User: The target is a putative restriction endonuclease domain-containing protein from Eubacteriales.

Target sequence: MAAPPNRGHQRIVGELYTIINNYIKKKNGRCEVDIAPFAVFLNEDDNNYVEPDISVICDEDKLNDRGCSGAPDWIIEVVSPSSRRMDYIIKLFKYRTAGVREYWIVDPEKNRITVYDFDEENGGEYSFDDVISCGIYEDLMIDFKDLQIK

Starting nanobody, numbered sequentially: EVQLVESGGGLVQPGGSLRLSCAASGFKFSRKGMSWVRQAPGKGLEWIGRIFSEGGTDYNPSLESLVTISRDNSKNTLYLQMNSLRAEDTATYYCARESGYYKRPSIGNLGYWGQGTTVTVSS

Predicted starting complex, target first:
């Protein structure tokens, strides 16, 4: 059983959700953004799911009362000490294999955001001093300086 | 680099039909929504319609009965079929790539554009 997330983790998740959801509302985007707890069934097995910190789903046919059936378009995981190996190693493989298009690992302790663009098979490493965009909404710019928590 | 190249324009008689093509390269075509836009001489841009990555379509209501948008992901090609053409359909026709996933069409949400192909409807 993983340790509960700390305050810093929860605040970063909340700030990212707010930025993304506000963009979608302002631009009349069709994707839905959801935060954990929110079940994502990457395979068709009803008993196996993940709960990503943030999921952006642009295919409404994947959404139902249980959560998301299939791969979200964009997943963001905010690392805690108890989840680091899972997020960097195990979930990377799962999300790539399942068809997730973009995966971000936000690691505040390491001052690092790792971006995997599975569609273009590239990505990057950034710090909280950077402004980062995603492939799902090309003009959505997230300024990570605004997410630093005291 | 992203490239979009339209073809298939030309002179057509009123009542005729024409199919335009847009060859795409430099990106994962099957993953992106695409739009057609036209500009009649001396007029502003008019959005024609779009096709989502999964194949669903959305059309300008004033043109819906005259046009059909399709895509062939194996050939990285977008198509615009136009029927019952009229003189007012004379325009330069552009294909463009959507910059994101939006409920309502907006020309401002089109990030990359082709050079255009000209259609002239005249007897």
């Amino acid at each position: 059983m993983a340790a509960p997330p700390n305050r810093g983790h929860q605040r970063i998740v909340g700030e990212l959700y707010t930025i993304i959801n506000n963009y979608i509302k302002k631009k009349n985007g069709r994707c839905e953004v959801d935060i954990a707890p929110f079940a994502v069934f990457l395979n068709e097995d009803d008993n196996n799911y993940v709960e990503p910190d943030i999921s952006v789903i642009c295919d409404e046919d994947k959404l139902n009362d249980r959560g998301c059936s299939g791969a979200p378009d964009w997943i963001i995981e905010v690392v805690s000490p108890s989840s680091r190996r899972m997020d960097y190693i195990i979930k990377l493989f799962k999300y790539r294999t399942a068809g997730v298009r973009e995966y971000w690992i936000v690691d505040p302790e390491k001052n690092r955001i790792t971006v995997y663009d599975f569609d273009e098979e590239n990505g990057g490493e950034y710090s909280f001093d950077d402004v980062i965009s995603c492939g799902i909404y090309e003009d959505l710019m997230i300024d990570f300086k605004d997410l630093q928590i005291k | 680099e992203v490239q979009l190249v339209e073809s298939g324009g030309g002179l057509v008689q009123p009542g005729g039909s024409l199919r335009l093509s847009c060859a795409a390269s430099g990106f994962k075509f099957s993953r992106k929504g695409m739009s057609w836009v036209r500009q009649a001489p001396g007029k502003g841009l008019e959005w024609i319609g779009r096709i989502f990555s999964e194949g669903g379509t959305d059309y300008n209501p004033s043109l819906e009965s005259l046009v059909t948008i399709s895509r062939d992901n194996s050939k990285n090609t977008l198509y615009l079929q136009m029927n019952s053409l009229r003189a007012e359909d004379t325009a330069t026709y552009y294909c463009a790539r959507e910059s994101g996933y939006y409920k309502r069409p907006s020309i401002g949400n089109l990030g990359y554009w082709g050079q255009g192909t000209t259609v002239t409807v005249s007897s």

Advisor: The structures and binding changes described here are predictions, not measurements.

User: With the starting nanobody as the reference, what does Gly100Lys/Asn109Ser do?

Advisor: Predicted binding is reduced. In the reference's CDR3, Gly100 grazes target Ile136 and Tyr137, and Asn109 hydrogen-bonds to target Lys27. The mutant has no reliable pose, so crowding by lysine and loss of that bond are only possible explanations.

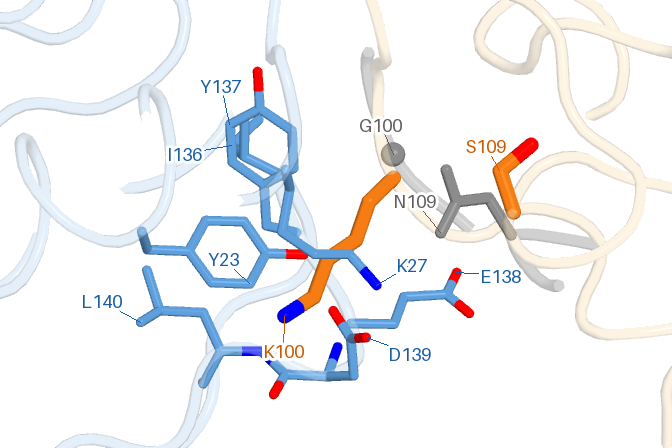
Gly100Lys/Asn109Ser overlaid on the reference pose near target Lys27, Ile136 and Tyr137, with old side chains gray, new ones orange and target residues blue. Here and below, any dashes link polar atoms that lie close in one sampled model; the text goes by what most predictions agree on, which may be fewer bonds.

User: What about Phe52Gln/Ser99Tyr?

Advisor: It scores below the reference. Phe52 in CDR2 rests against target Arg30, while Ser99 in CDR3 pairs its backbone with that of target Glu138. The mutant's placement is uncertain, and neither edit can be blamed alone.

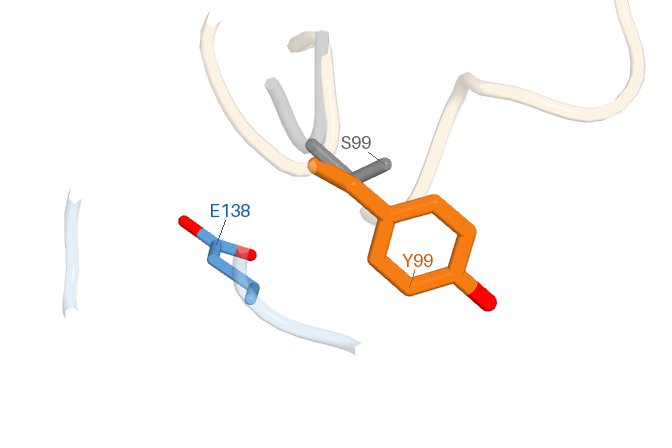
Ser99Tyr superimposed on the reference pose beside target Glu138.

User: And Lys103Thr?

Advisor: Predicted affinity falls. This CDR3 lysine lies along the target's Asn28, Gly29 and Arg30 loop, bonding backbone to backbone with Asn28. A short, branched threonine may follow that loop less well, though its own contacts are unresolved.

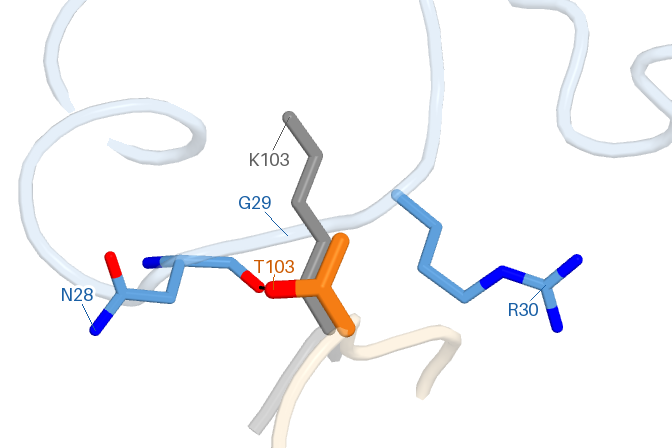
Lys103Thr with target Asn28, Gly29 and Arg30.

User: How does Phe52Glu/Ser99Leu fare?

Advisor: It is a poorer predicted binder. An acid replaces the ring against target Arg30, and a larger, nonpolar side chain replaces the serine beside target Glu138. Glutamate could in principle pair with arginine, but no dependable pose supports that.

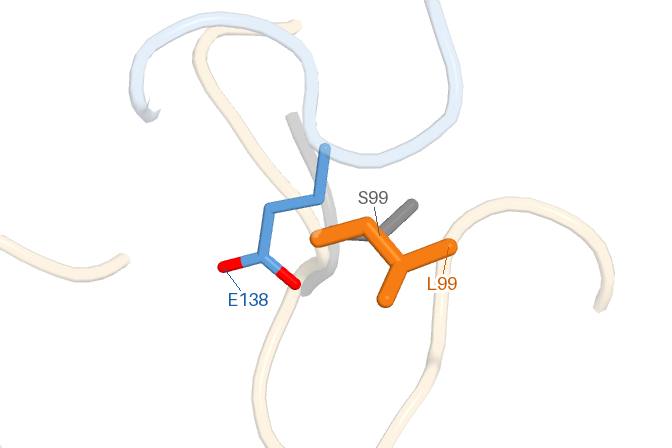
Ser99Leu laid onto the reference pose next to target Glu138.

User: What happens with Lys103Gly/Arg104Gly?

Advisor: By the model, this mutant is less likely to bind. It removes the lysine side chain that lines the target loop and a CDR3 arginine that only brushes target Asn28. No clear pose emerges; lost packing or a floppier CDR3 could be responsible.

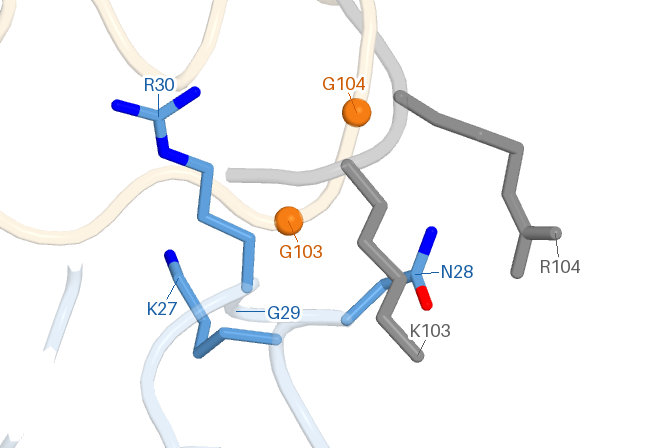
Lys103Gly/Arg104Gly overlaid on the reference pose along target Lys27 to Arg30.

User: And Lys32Arg/Gly111Ala?

Advisor: Predicted binding is essentially unchanged, so the reference stays. In CDR1, Arg32 keeps lysine's salt bridge to target Glu138, packs against that residue and adds a hydrogen bond to the backbone of target Gly135. Ala111 in CDR3 just reaches Glu138, where glycine had no steady contact. The additions bring no evident benefit.

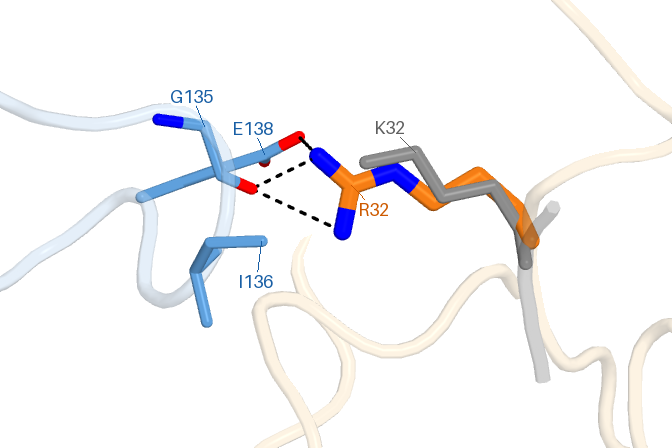
Lys32Arg with target Gly135, Ile136 and Glu138.

User: What does Arg31Leu/Tyr102Val do?

Advisor: It reduces predicted binding. Arg31 in CDR1 forms a salt bridge with target Asp119 and bonds through its backbone to target Arg101, despite their like charges. Tyr102 in CDR3 hydrogen-bonds to target Tyr23 and leans on target Lys27 and Tyr137. The mutant cannot be placed reliably, but neither replacement can make those polar side-chain contacts, which may explain the drop.

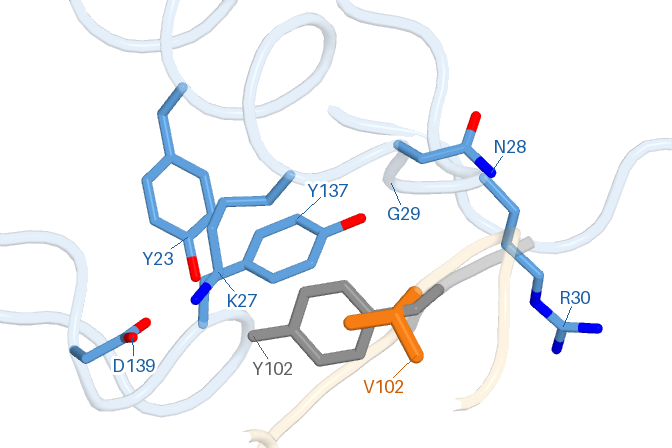
Tyr102Val superimposed on the reference pose near target Tyr23, Lys27 and Tyr137.

User: How about Lys28Thr/Arg104Pro?

Advisor: This pair scores below the reference. Lys28 in CDR1 lies against target Asp119 and bonds to its backbone, while Arg104 hardly meets the target. Proline might distort CDR3, but the pose is uncertain and the two effects cannot be separated.

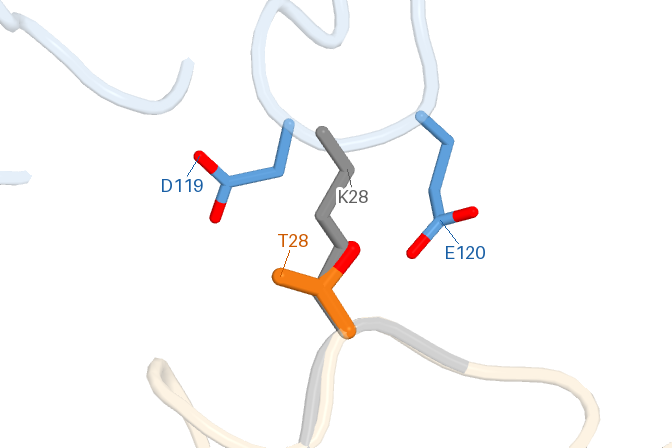
Lys28Thr laid onto the reference pose beside target Asp119 and Glu120.

User: What about Ser99Leu alone?

Advisor: Predicted affinity rises sharply, and this mutant becomes the reference. Leucine keeps the backbone bond to target Glu138 and adds packing against Glu138 and Asp139, whose carbon atoms can accommodate a nonpolar neighbor despite their charge. Elsewhere, the backbone of binder Lys28 gains a bond to target Glu120. The result points to Phe52Glu as the liability in Phe52Glu/Ser99Leu.

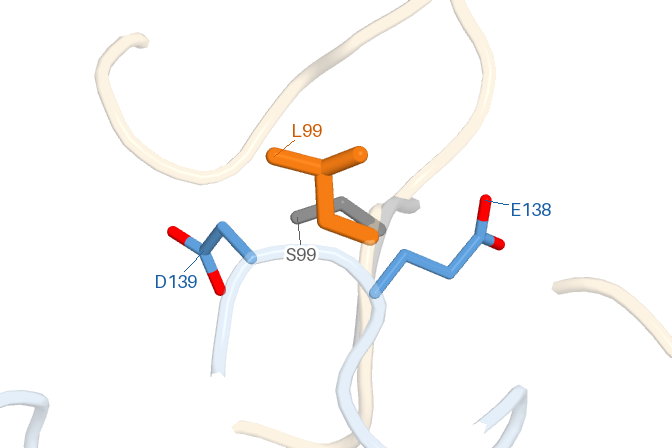
Ser99Leu with target Glu138 and Asp139.

User: And Leu99Ala?

Advisor: Predicted binding is greatly reduced, so leucine stays. Alanine retains the backbone bond and packing with target Glu138 but does not reach Asp139. Binder Lys28 also trades its bond to target Glu120 for one to the backbone of target Phe118. Leucine's reach seems to matter, although size may not suffice, since tyrosine here scores poorly alongside Phe52Gln.

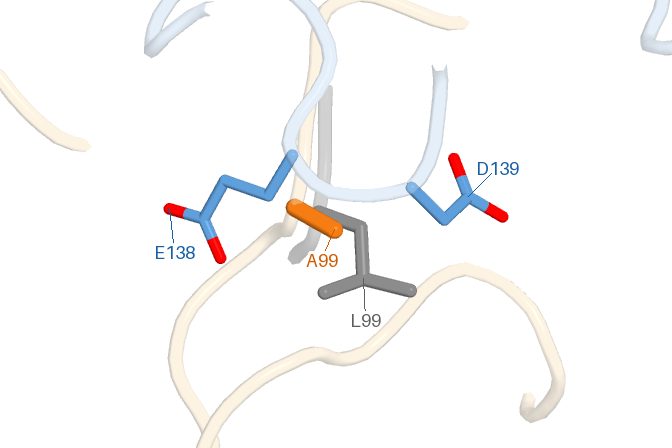
Leu99Ala beside target Glu138 and Asp139.

User: How does Lys28Thr/Tyr101Pro compare?

Advisor: It is a better predicted binder, and both edits enter the reference. Thr28 keeps the bonds to target Asp119 and Glu120 and adds another to Glu120, as suits a hydroxyl beside an acid.

In CDR3, Pro101 preserves tyrosine's packing against target Arg30, Cys31, Cys58, Ile136 and Tyr137, along with its backbone bonds to Arg30 and Tyr137. The hydrogen bond to target Arg101 disappears, and binder Lys32 now sits near that like charge. Proline may stiffen the loop in a suitable shape, but neither edit is isolated, and Lys28Thr also appears in a poorer mutant.

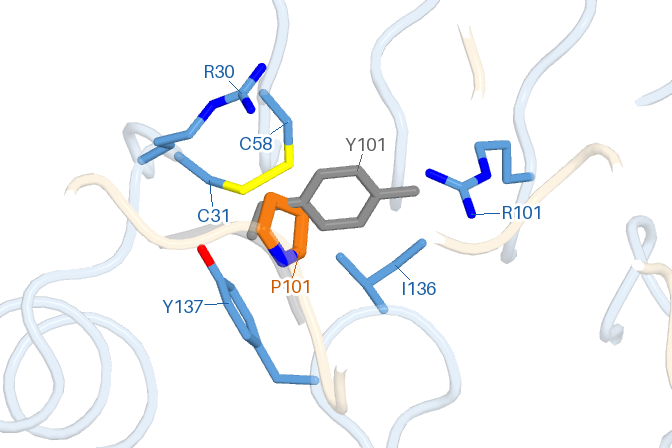
Tyr101Pro among target Arg30, Cys31, Cys58, Arg101, Ile136 and Tyr137.

User: What happens with Phe52Leu/Arg104Asp?

Advisor: Predicted binding is improved, making this the reference. Leu52 only skims target Arg30, where phenylalanine packed, while Asp104 hydrogen-bonds to target Asn28, which arginine merely brushed. The new bond, or less positive charge near the target's basic loop, may help, though the gain belongs to the pair.

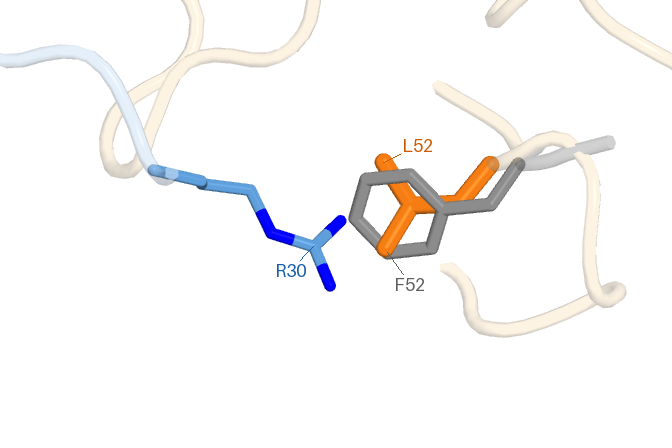
Phe52Leu next to target Arg30.

User: And Phe27Tyr?

Advisor: It scores about level with the reference and is not kept. Either ring at this CDR1 position makes only glancing contact with target Glu120, so the added hydroxyl appears to find no useful partner.

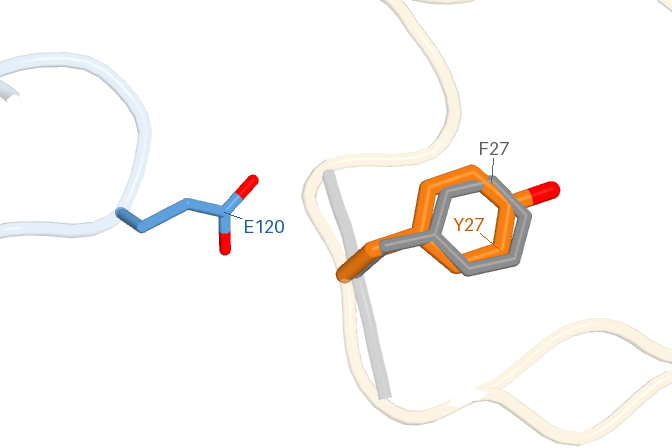
Phe27Tyr with target Glu120.

User: What does Thr28Asn do?

Advisor: Predicted affinity holds roughly steady, and threonine stays. Asparagine keeps the bond to the backbone of target Asp119 and its own backbone bond to target Glu120, but lacks threonine's additional bond to Glu120. That bond therefore seems dispensable.

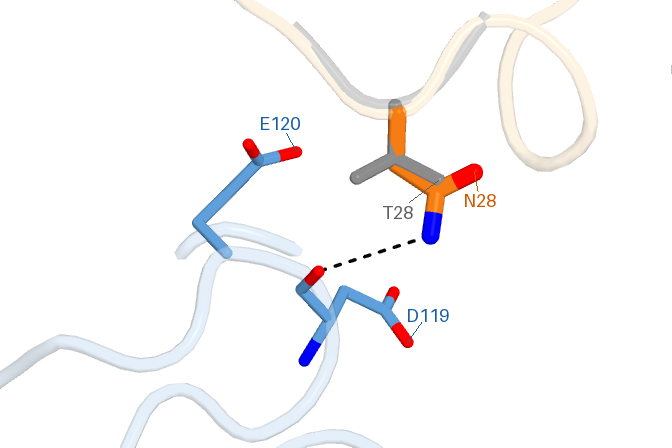
Thr28Asn beside target Asp119 and Glu120.

User: How about Gly108Glu?

Advisor: Predicted binding is about the same, and the reference stands. Both residues at this CDR3 position scarcely reach target Lys27, and the added acid forms no salt bridge with it.

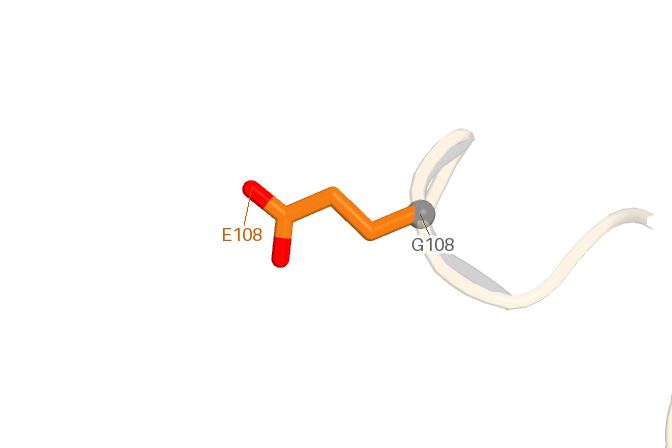
Gly108Glu, with no target residue close enough to draw.

User: Which design is best overall?

Advisor: The one carrying Lys28Thr/Phe52Leu/Ser99Leu/Tyr101Pro/Arg104Asp. It is a far better predicted binder than the start, with a confidently modelled interface.

Its sequence: EVQLVESGGGLVQPGGSLRLSCAASGFTFSRKGMSWVRQAPGKGLEWIGRILSEGGTDYNPSLESLVTISRDNSKNTLYLQMNSLRAEDTATYYCARELGPYKDPSIGNLGYWGQGTTVTVSS

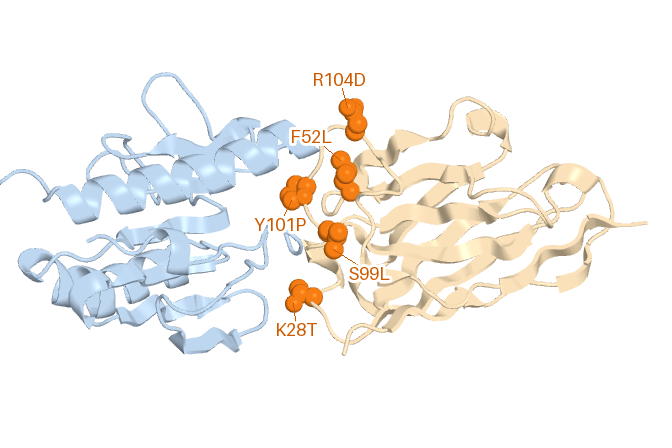
The whole final complex, with the target pale blue, the binder pale orange and side chains that differ from the start as orange spheres.

User: What does this target want from a binder?

Advisor: The predictions favor a CDR3 that bonds through its backbone at positions 99, 101 and 103 to target Glu138, Arg30 and Asn28, respectively. The clearest side-chain preferences are leucine at 99, reaching target Asp139, and a long lysine at 103 along the target loop. The best design also has a compact proline at 101, tyrosine at 102 for packing and hydrogen bonding, and small polar residues at 104 and 109 facing target Asn28 and Lys27.

Around that core, binder Arg31 pairs with target Asp119, binder Lys32 and Arg97 with target Glu138, and binder Glu54 with target Arg30. Threonine or asparagine suits position 28, and a nonpolar residue appears to suit 52.

The predictions disfavor small residues at 99, threonine at 103 and glutamate at 52. Lysine at 100, proline at 104 and removing the polar side-chain contacts at 31, 102 or 109 also look risky, though that evidence comes only from paired edits.